A nanobody against ribosomal protein bS20

The starting design is a nanobody that lies across the helices of bS20, a small ribosomal subunit protein from Nitrospirota, touching it with all three CDRs and part of the framework.

Target sequence: MVTKRTTVKKRSRSVLKRIRQNEKRRLRNQAWRTRIKTVVKKVEELIVKNDKESVKTALNEAIKVINRAASKGIIHKNAASRKISKLMRKLATVN

Starting nanobody: EVQLVESGGGLVEAGGSLRLSCVASGLTGRALYMAWFRQVPGQEREFVSHILVKFGSTYYADSVKGRFTISRDNAKNAMYLQMNELKPDDTAVYYCAAVYEYRTSSGGTSIDFFWGQGTQVTVSS

Predicted structure:
């Protein structure tokens, strides 16, 4: 056993960097999930109002947001597909 | 204007196979999403399968997974649904749906929704 001169040190710069990067990733992922909910809710509200032209614009935005979230790994591509299919099914029920 | 035309429906015995086609005409814009839906009279339209064109990803309703295969031919603006191991419960009118993206004169983008008129699939016991 070597002579113990070990002192307790504060966390290293690499540990603090990992903590900060993990928090940044968590906040980014949360923001994307909130944006997905917002664009989906907008489409659903416009379907209820039977505003066919506004639905087109809202659906375009929702599809783009959902697809971008999938490409960034925020949601799996299968989850993106299910979300888009739900919107399309709701649209089909009112036509 | 894009029009979607389904074909390939018909009468088939249970356990048989059919291949549906959906061909888009009108040749403007590009597809973002193409899908198959089906409808039994008196019921809501049911999602069957789709392709997210940008990622090439496919998805299937649980009731058809493993039996149906969706594919797309970009050069022909065509989508296909290979339906194997057909069951009487698969009897429905099958609709093609698509979302296309177009450039506007102002340099932005717009989308349009298109539905086909349907093709009948009847599966006998």
């Amino acid at each position: 056993m070597v002579t113990k001169r070990t002192t307790v040190k504060k966390r290293s710069r690499s540990v603090l960097k990992r903590i900060r990067q993990n928090e940044k990733r968590r906040l980014r992922n949360q923001a994307w999930r909130t944006r997905i909910k917002t664009v989906v809710k907008k489409v659903e509200e416009l379907i209820v109002k039977n505003d066919k032209e506004s639905v087109k614009t809202a659906l375009n935005e929702a599809i783009k947001v959902i697809n971008r979230a999938a490409s960034k790994g925020i949601i799996h591509k299968n989850a993106a597909s299910r979300k888009i299919s739900k919107l399309m099914r709701k649209l089909a029920t009112v036509n | 204007e894009v029009q979607l035309v389904e074909s390939g429906g018909g009468l088939v015995e249970a356990g048989g196979s059919l291949r549906l086609s959906c061909v888009a005409s009108g040749l403007t814009g590009r597809a973002l999403y193409m899908a198959w839906f089906r409808q039994v009279p008196g019921q809501e339209r049911e999602f069957v399968s789709h392709i997210l064109v940008k990622f090439g990803s496919t998805y299937y309703a649980d009731s058809v997974k493993g039996r149906f295969t969706i594919s797309r031919d970009n050069a022909k603006n065509a989508m296909y649904l290979q339906m194997n191991e057909l069951k009487p419960d698969d009897t429905a009118v099958y609709y093609c749906a698509a979302v296309y993206e177009y450039r506007t004169s102002s340099g932005g983008t717009s989308i349009d929704f298109f539905w086909g008129q349907g093709t009948q699939v009847t599966v006998s016991s």

Every structure and every effect on binding described here comes from computation, with no experiment behind it. Numbering is sequential along each chain and follows no antibody scheme.

The binder's Y33, F37, V99 and F113 gather around the target's M88, while framework residues F47, R45 and W115 cover the target's S85, R89 and A92. In CDR2, H50, L52 and Y59 surround the target's S81, with F55 and S57 reaching toward its N67 and K77. CDR3 lays I111 against the target's K56, L59 and N60, and makes salt bridges from D112 to K56 and from E101 to K64. Each trial alters the template, meaning the best design so far.

When L52R and D112E are introduced, the predicted complex is much weaker. In the template, L52 rests against the target's S81 and I84, and D112 pairs with its K56. The variant cannot be placed reliably, so its contacts are unknown. Arginine may suit a partly nonpolar site on a basic protein poorly, but either swap could be responsible.

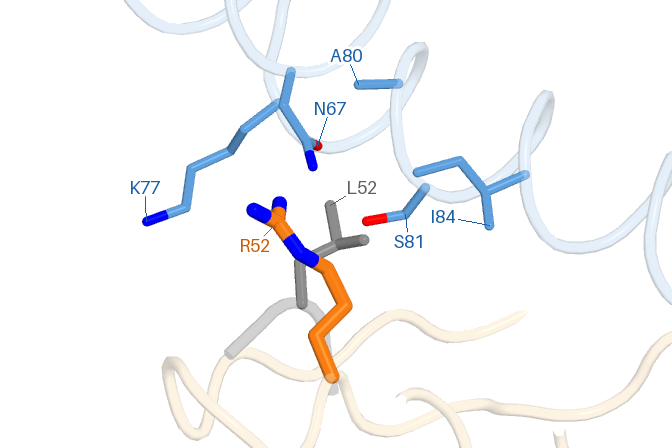
L52R near the target's S81 and I84, with the old side chain in gray, the new one in orange and target residues in blue. Only one of the repeated predictions is pictured each time, with dashes for its possible hydrogen bonds; the text counts only contacts that most of the models share.

In the second trial, L52E with T58V seems strongly unfavorable to predicted binding, and the pose is again uncertain. The binder's T58 only grazes the target's N78, which makes position 52 the likelier cause. With both charges faring badly there, I suspect the loss of leucine's nonpolar contact with I84.

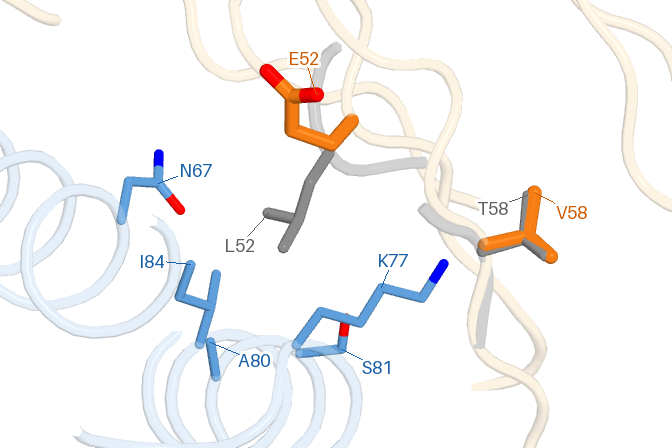
L52E and T58V laid onto the template's pose, near the target's K77, S81 and I84.

If Y33H and Y59R are introduced, binding is expected to weaken. The template's Y33 covers the target's I84 and M88, and Y59 lies along its S81 and R82. Histidine offers less nonpolar surface, and arginine could bring like charges together, though without a dependable pose both explanations are guesses.

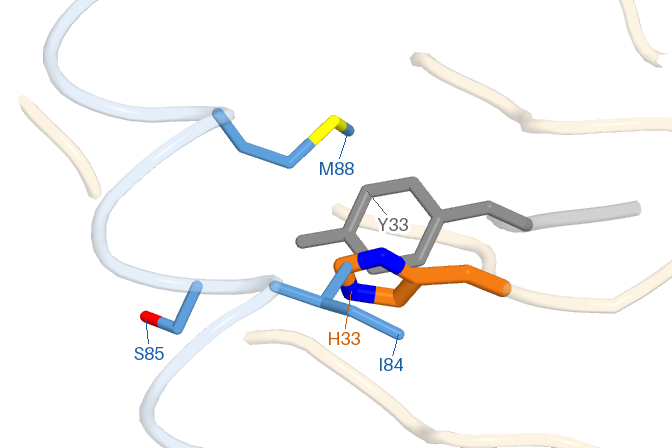
Y33H beside the target's I84, S85 and M88.

The affinity of the L52Q, F55Y variant is estimated to be lower than the template's. Q52 gives up the target's S81 and I84 and merely brushes N67 and K77, while Y55 moves from N67 and S71 to K77. The binder's I111 also loses touch with K56. Even a neutral polar residue appears to be a poor substitute for L52, although the tyrosine may share the blame.

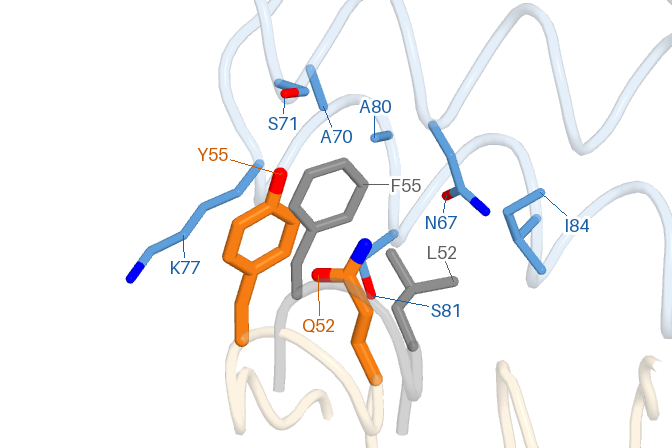
L52Q and F55Y among the target's N67, S71, K77, S81 and I84.

Computationally, the binder carrying S57D and D112E binds less well than the template. One might expect aspartate to suit the target's K77, which S57 touches, and glutamate to preserve the bridge to K56. The pose is too uncertain to show either interaction, so matching charges is apparently not enough.

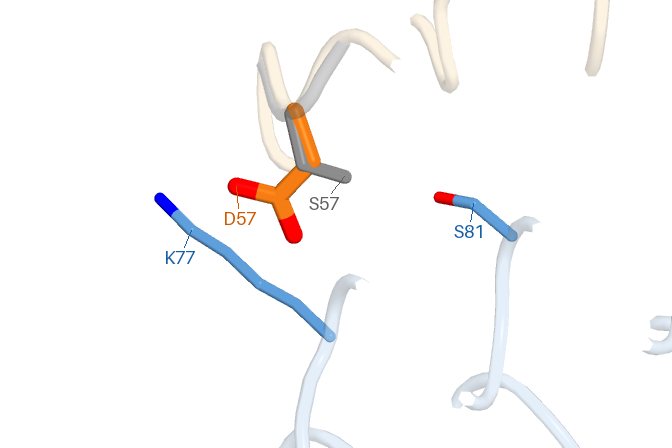
S57D laid onto the template's pose, beside the target's K77 and S81.

The Y59S, T109L variant is likely to bind about as well as the template, which stays in place. S59 keeps no lasting contact where tyrosine met the target's S81 and R82, and L109 trades a hydrogen bond to K64 for a glancing touch on N60. Neither original contact looks essential.

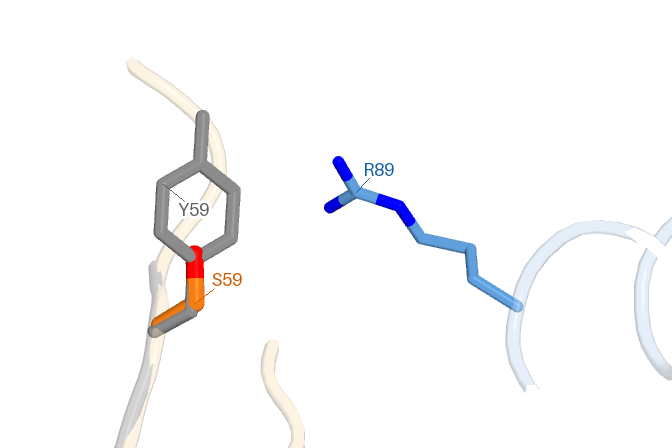
Y59S and the target's R89, with the old binder laid onto the new pose.

With Y33F and F55M, the modelled complex is about as tight as before, and neither swap is kept. F33 holds the target's M88 but lets go of I84, M55 shifts from N67 and S71 to K77, and the binder's Y59 loses R82. Both replacements are hydrophobic, and the hydroxyl of Y33 seems dispensable.

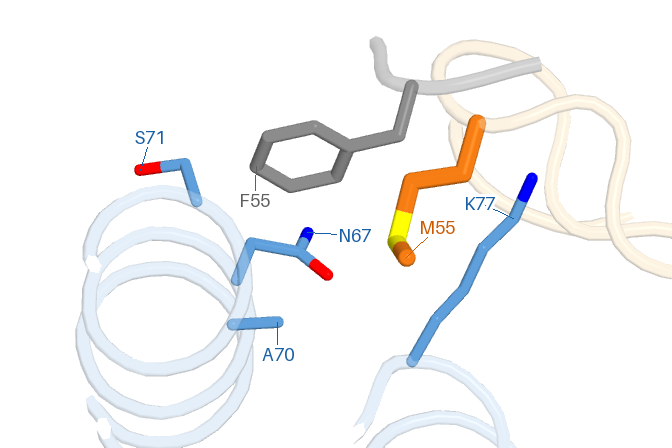
F55M near the target's N67, A70, S71 and K77.

S57K together with I111L appears unfavorable to predicted binding and leaves the pose in doubt. Lysine puts a positive charge where serine met the target's K77, while leucine reshapes the side chain lying against K56, L59 and N60. Since the aspartate variant also lost ground, position 57 may simply prefer something small and neutral.

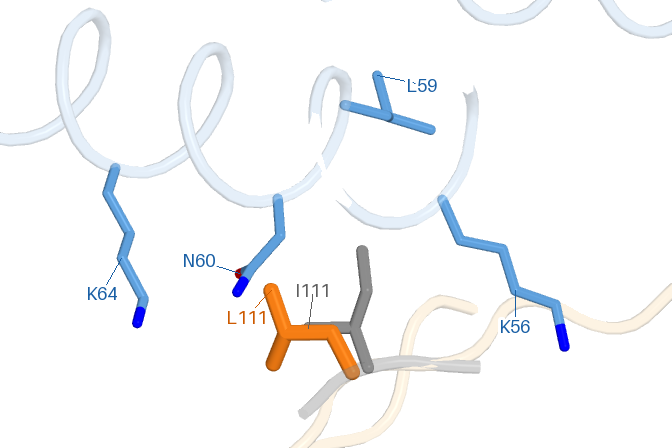
I111L laid onto the template's pose, with the target's K56, L59, N60 and K64.

Introducing D112W and F113Q should weaken binding, according to the prediction. Tryptophan cannot make the salt bridge to the target's K56, and glutamine puts a polar group where phenylalanine met M88 and L91. Either could be costly, and no trustworthy pose emerges to separate them.

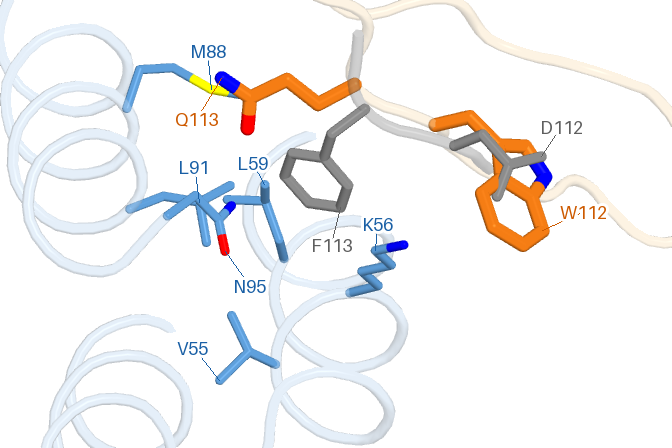
D112W and F113Q near the target's K56, L59, M88 and L91.

The E101Q, F113L variant has a higher estimated affinity than the template. Q101 exchanges the salt bridge with the target's K64 for a hydrogen bond to N60, and L113 keeps L91 while releasing M88. Unlike glutamine, leucine preserves a nonpolar contact there. The binder also loses the H50 hydrogen bond to S81 and the I111 contact with K56, so the contacts alone do not explain the gain. Both swaps enter the template, in which F55 now lies against the target's K77, A80 and S81, and S57 hydrogen-bonds to S81.

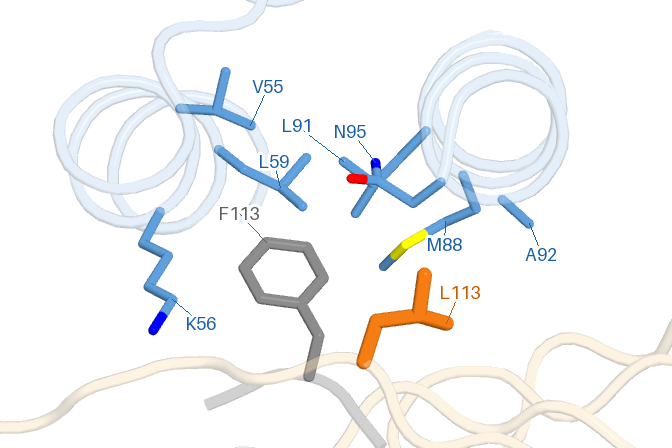
F113L among the target's L59, M88, L91 and A92.

In the computation, the binder with F55E and S57G binds far less well than this template. E55 leaves the surface the ring covered and only skims the target's N67, while glycine has no hydroxyl to offer S81. Losing packing and a hydrogen bond together plausibly loosens CDR2.

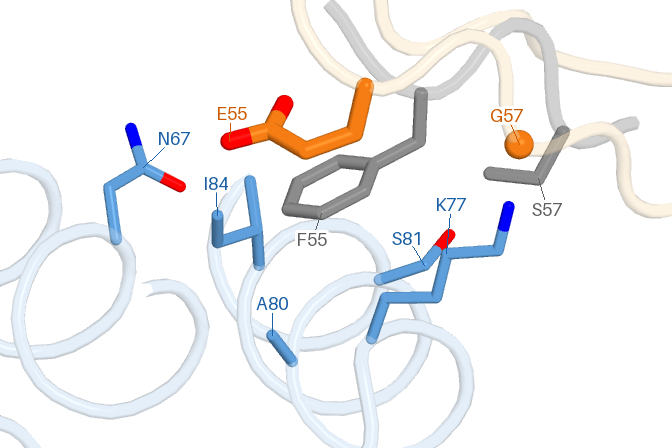
F55E and S57G near the target's N67, K77, A80 and S81.

The K54R, F55L variant is predicted to bind less avidly than the template. The binder's K54 lies against the target's N67, whereas R54 just reaches S71. L55 meets A70 in place of K77, A80 and S81. Methionine was tolerated at 55 in the earlier template, so a ring may not be obligatory, and the displacement of both residues could be what matters.

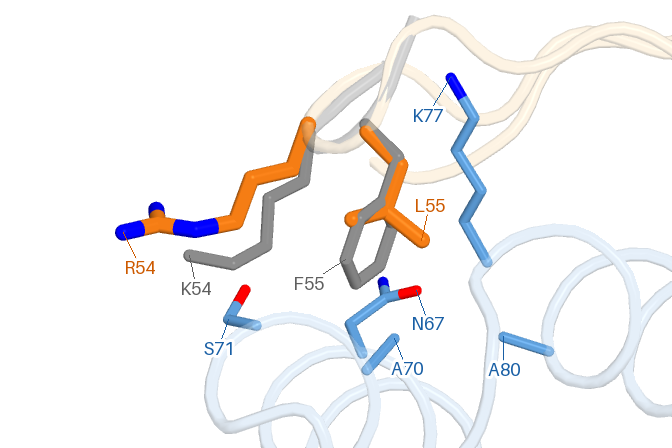
K54R and F55L near the target's N67, A70, S71 and K77, with the old binder laid onto the new pose.

When K54Q and S110T are introduced, the predicted complex is tighter, and both are carried forward. Q54 turns a simple contact with the target's N67 into a hydrogen bond, as two amides readily can, and removes a positive charge facing a basic protein. T110 lightly touches K56 and N60, where serine made no consistent contact. The binder's I111 regains K56 but loses N60, and W115 picks up N95. The new hydrogen bond is an attractive explanation, though it is not tested alone.

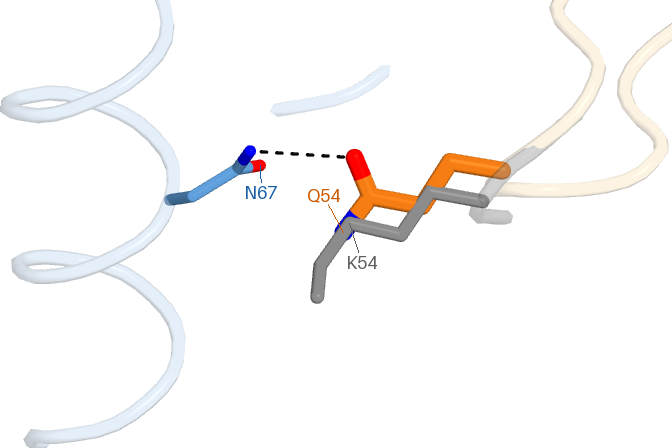
K54Q beside the target's N67.

The pair A31L and Y33W seems favorable to modelled binding, and it joins the template. Y33 by now touches only the target's M88, whereas the larger indole spans M88, R89 and A92. The binder's H50 gains a hydrogen bond to S85 and contact with R89, and I111 recovers N60. Position 31 stays clear of the target with either side chain, so tryptophan is the probable contributor. That would fit the histidine and phenylalanine variants, if this site rewards broad aromatic surface.

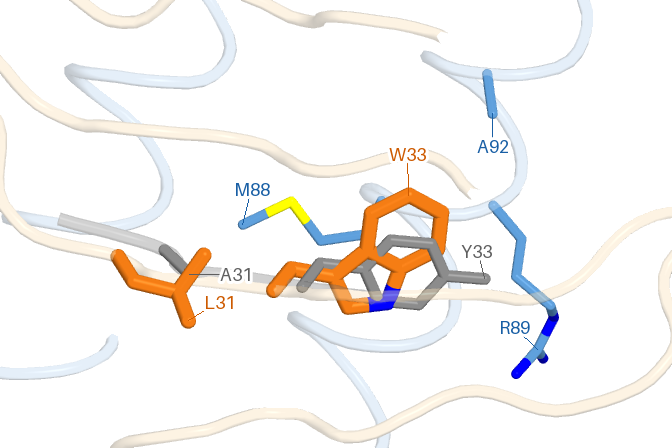
A31L and Y33W, with the target's M88, R89 and A92.

If H50S and I111W are introduced, binding is expected to stay about the same, so the template stands. S50 abandons the target's S85 and R89. W111 keeps K56 and L59, exchanges N60 for V55 and L91, and adds hydrogen bonds with K56. Elsewhere the binder's Y59 gains R82, while F55 loses I84 and L113 loses L91. The gains and losses may simply cancel.

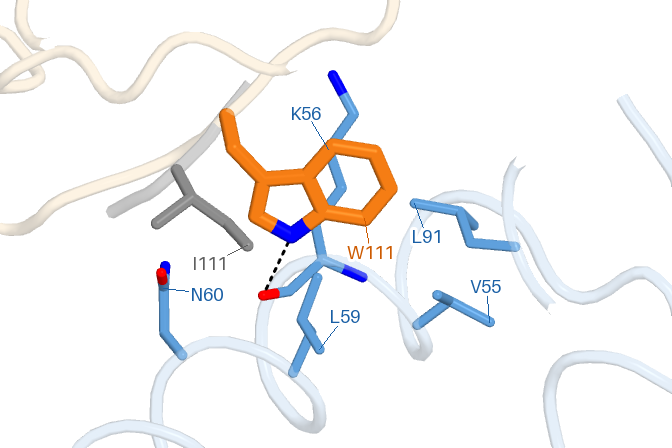
I111W among the target's V55, K56, L59, N60 and L91.

The affinity of the T109R, I111S variant is estimated to be close to the template's, and it is not adopted. R109 loses threonine's hydrogen bonds to the target's N60, but S111 supplies one, stays against L59 and bonds backbone to backbone with K56. The binder's R45 adds hydrogen bonds to the backbone of A92 and N95, and T110 settles against K56, while L113 loses N95. With both tryptophan and serine accommodated at 111, the earlier loss with I111L may owe more to S57K.

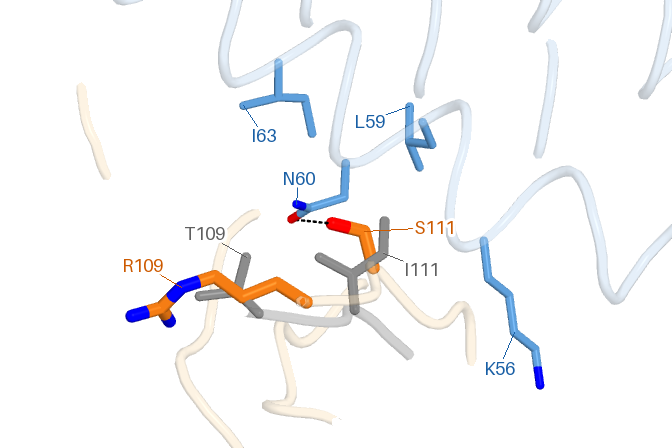
T109R and I111S near the target's K56, L59, N60 and I63.

The best design overall carries A31L, Y33W, K54Q, E101Q, S110T and F113L. It is predicted to bind far better than the start, with a confidently modelled interface.

Final nanobody: EVQLVESGGGLVEAGGSLRLSCVASGLTGRLLWMAWFRQVPGQEREFVSHILVQFGSTYYADSVKGRFTISRDNAKNAMYLQMNELKPDDTAVYYCAAVYQYRTSSGGTTIDLFWGQGTQVTVSS

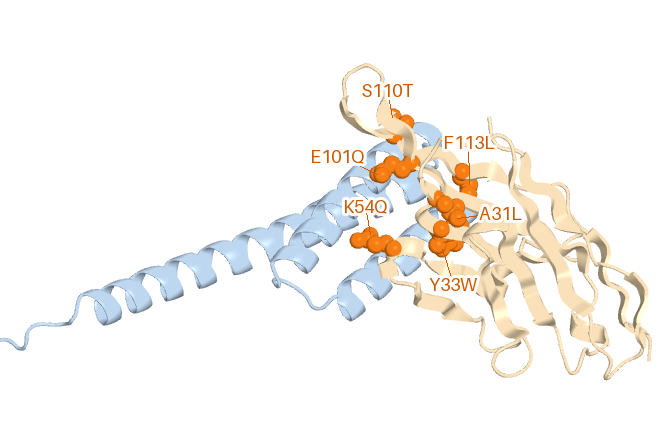
The whole final complex, with the target in pale blue, the binder in pale orange and side chains that differ from the start as orange spheres.

The predictions favor nonpolar cover for the target's I84, M88, L91 and A92. In the binder, that means a large aromatic at 33, supported by L32, F37, V99 and W115, with leucine at 52 and 113 and a hydrophobic residue, best left as phenylalanine, at 55. Around that core they favor neutral hydrogen-bonding groups: Q54 for the target's N67, S57 for S81 and Q101 for N60. D112 is worth keeping opposite K56, since every variant replacing it fared worse. Positions 50, 59, 109 and 111 make contacts but appear more forgiving. The changes to avoid are polar or charged residues at 52, charge at 55 or 57, glycine at 57, and loss of nonpolar surface at 33 or 113. Because all swaps came in pairs, these preferences remain inferences, best supported where several variants agree.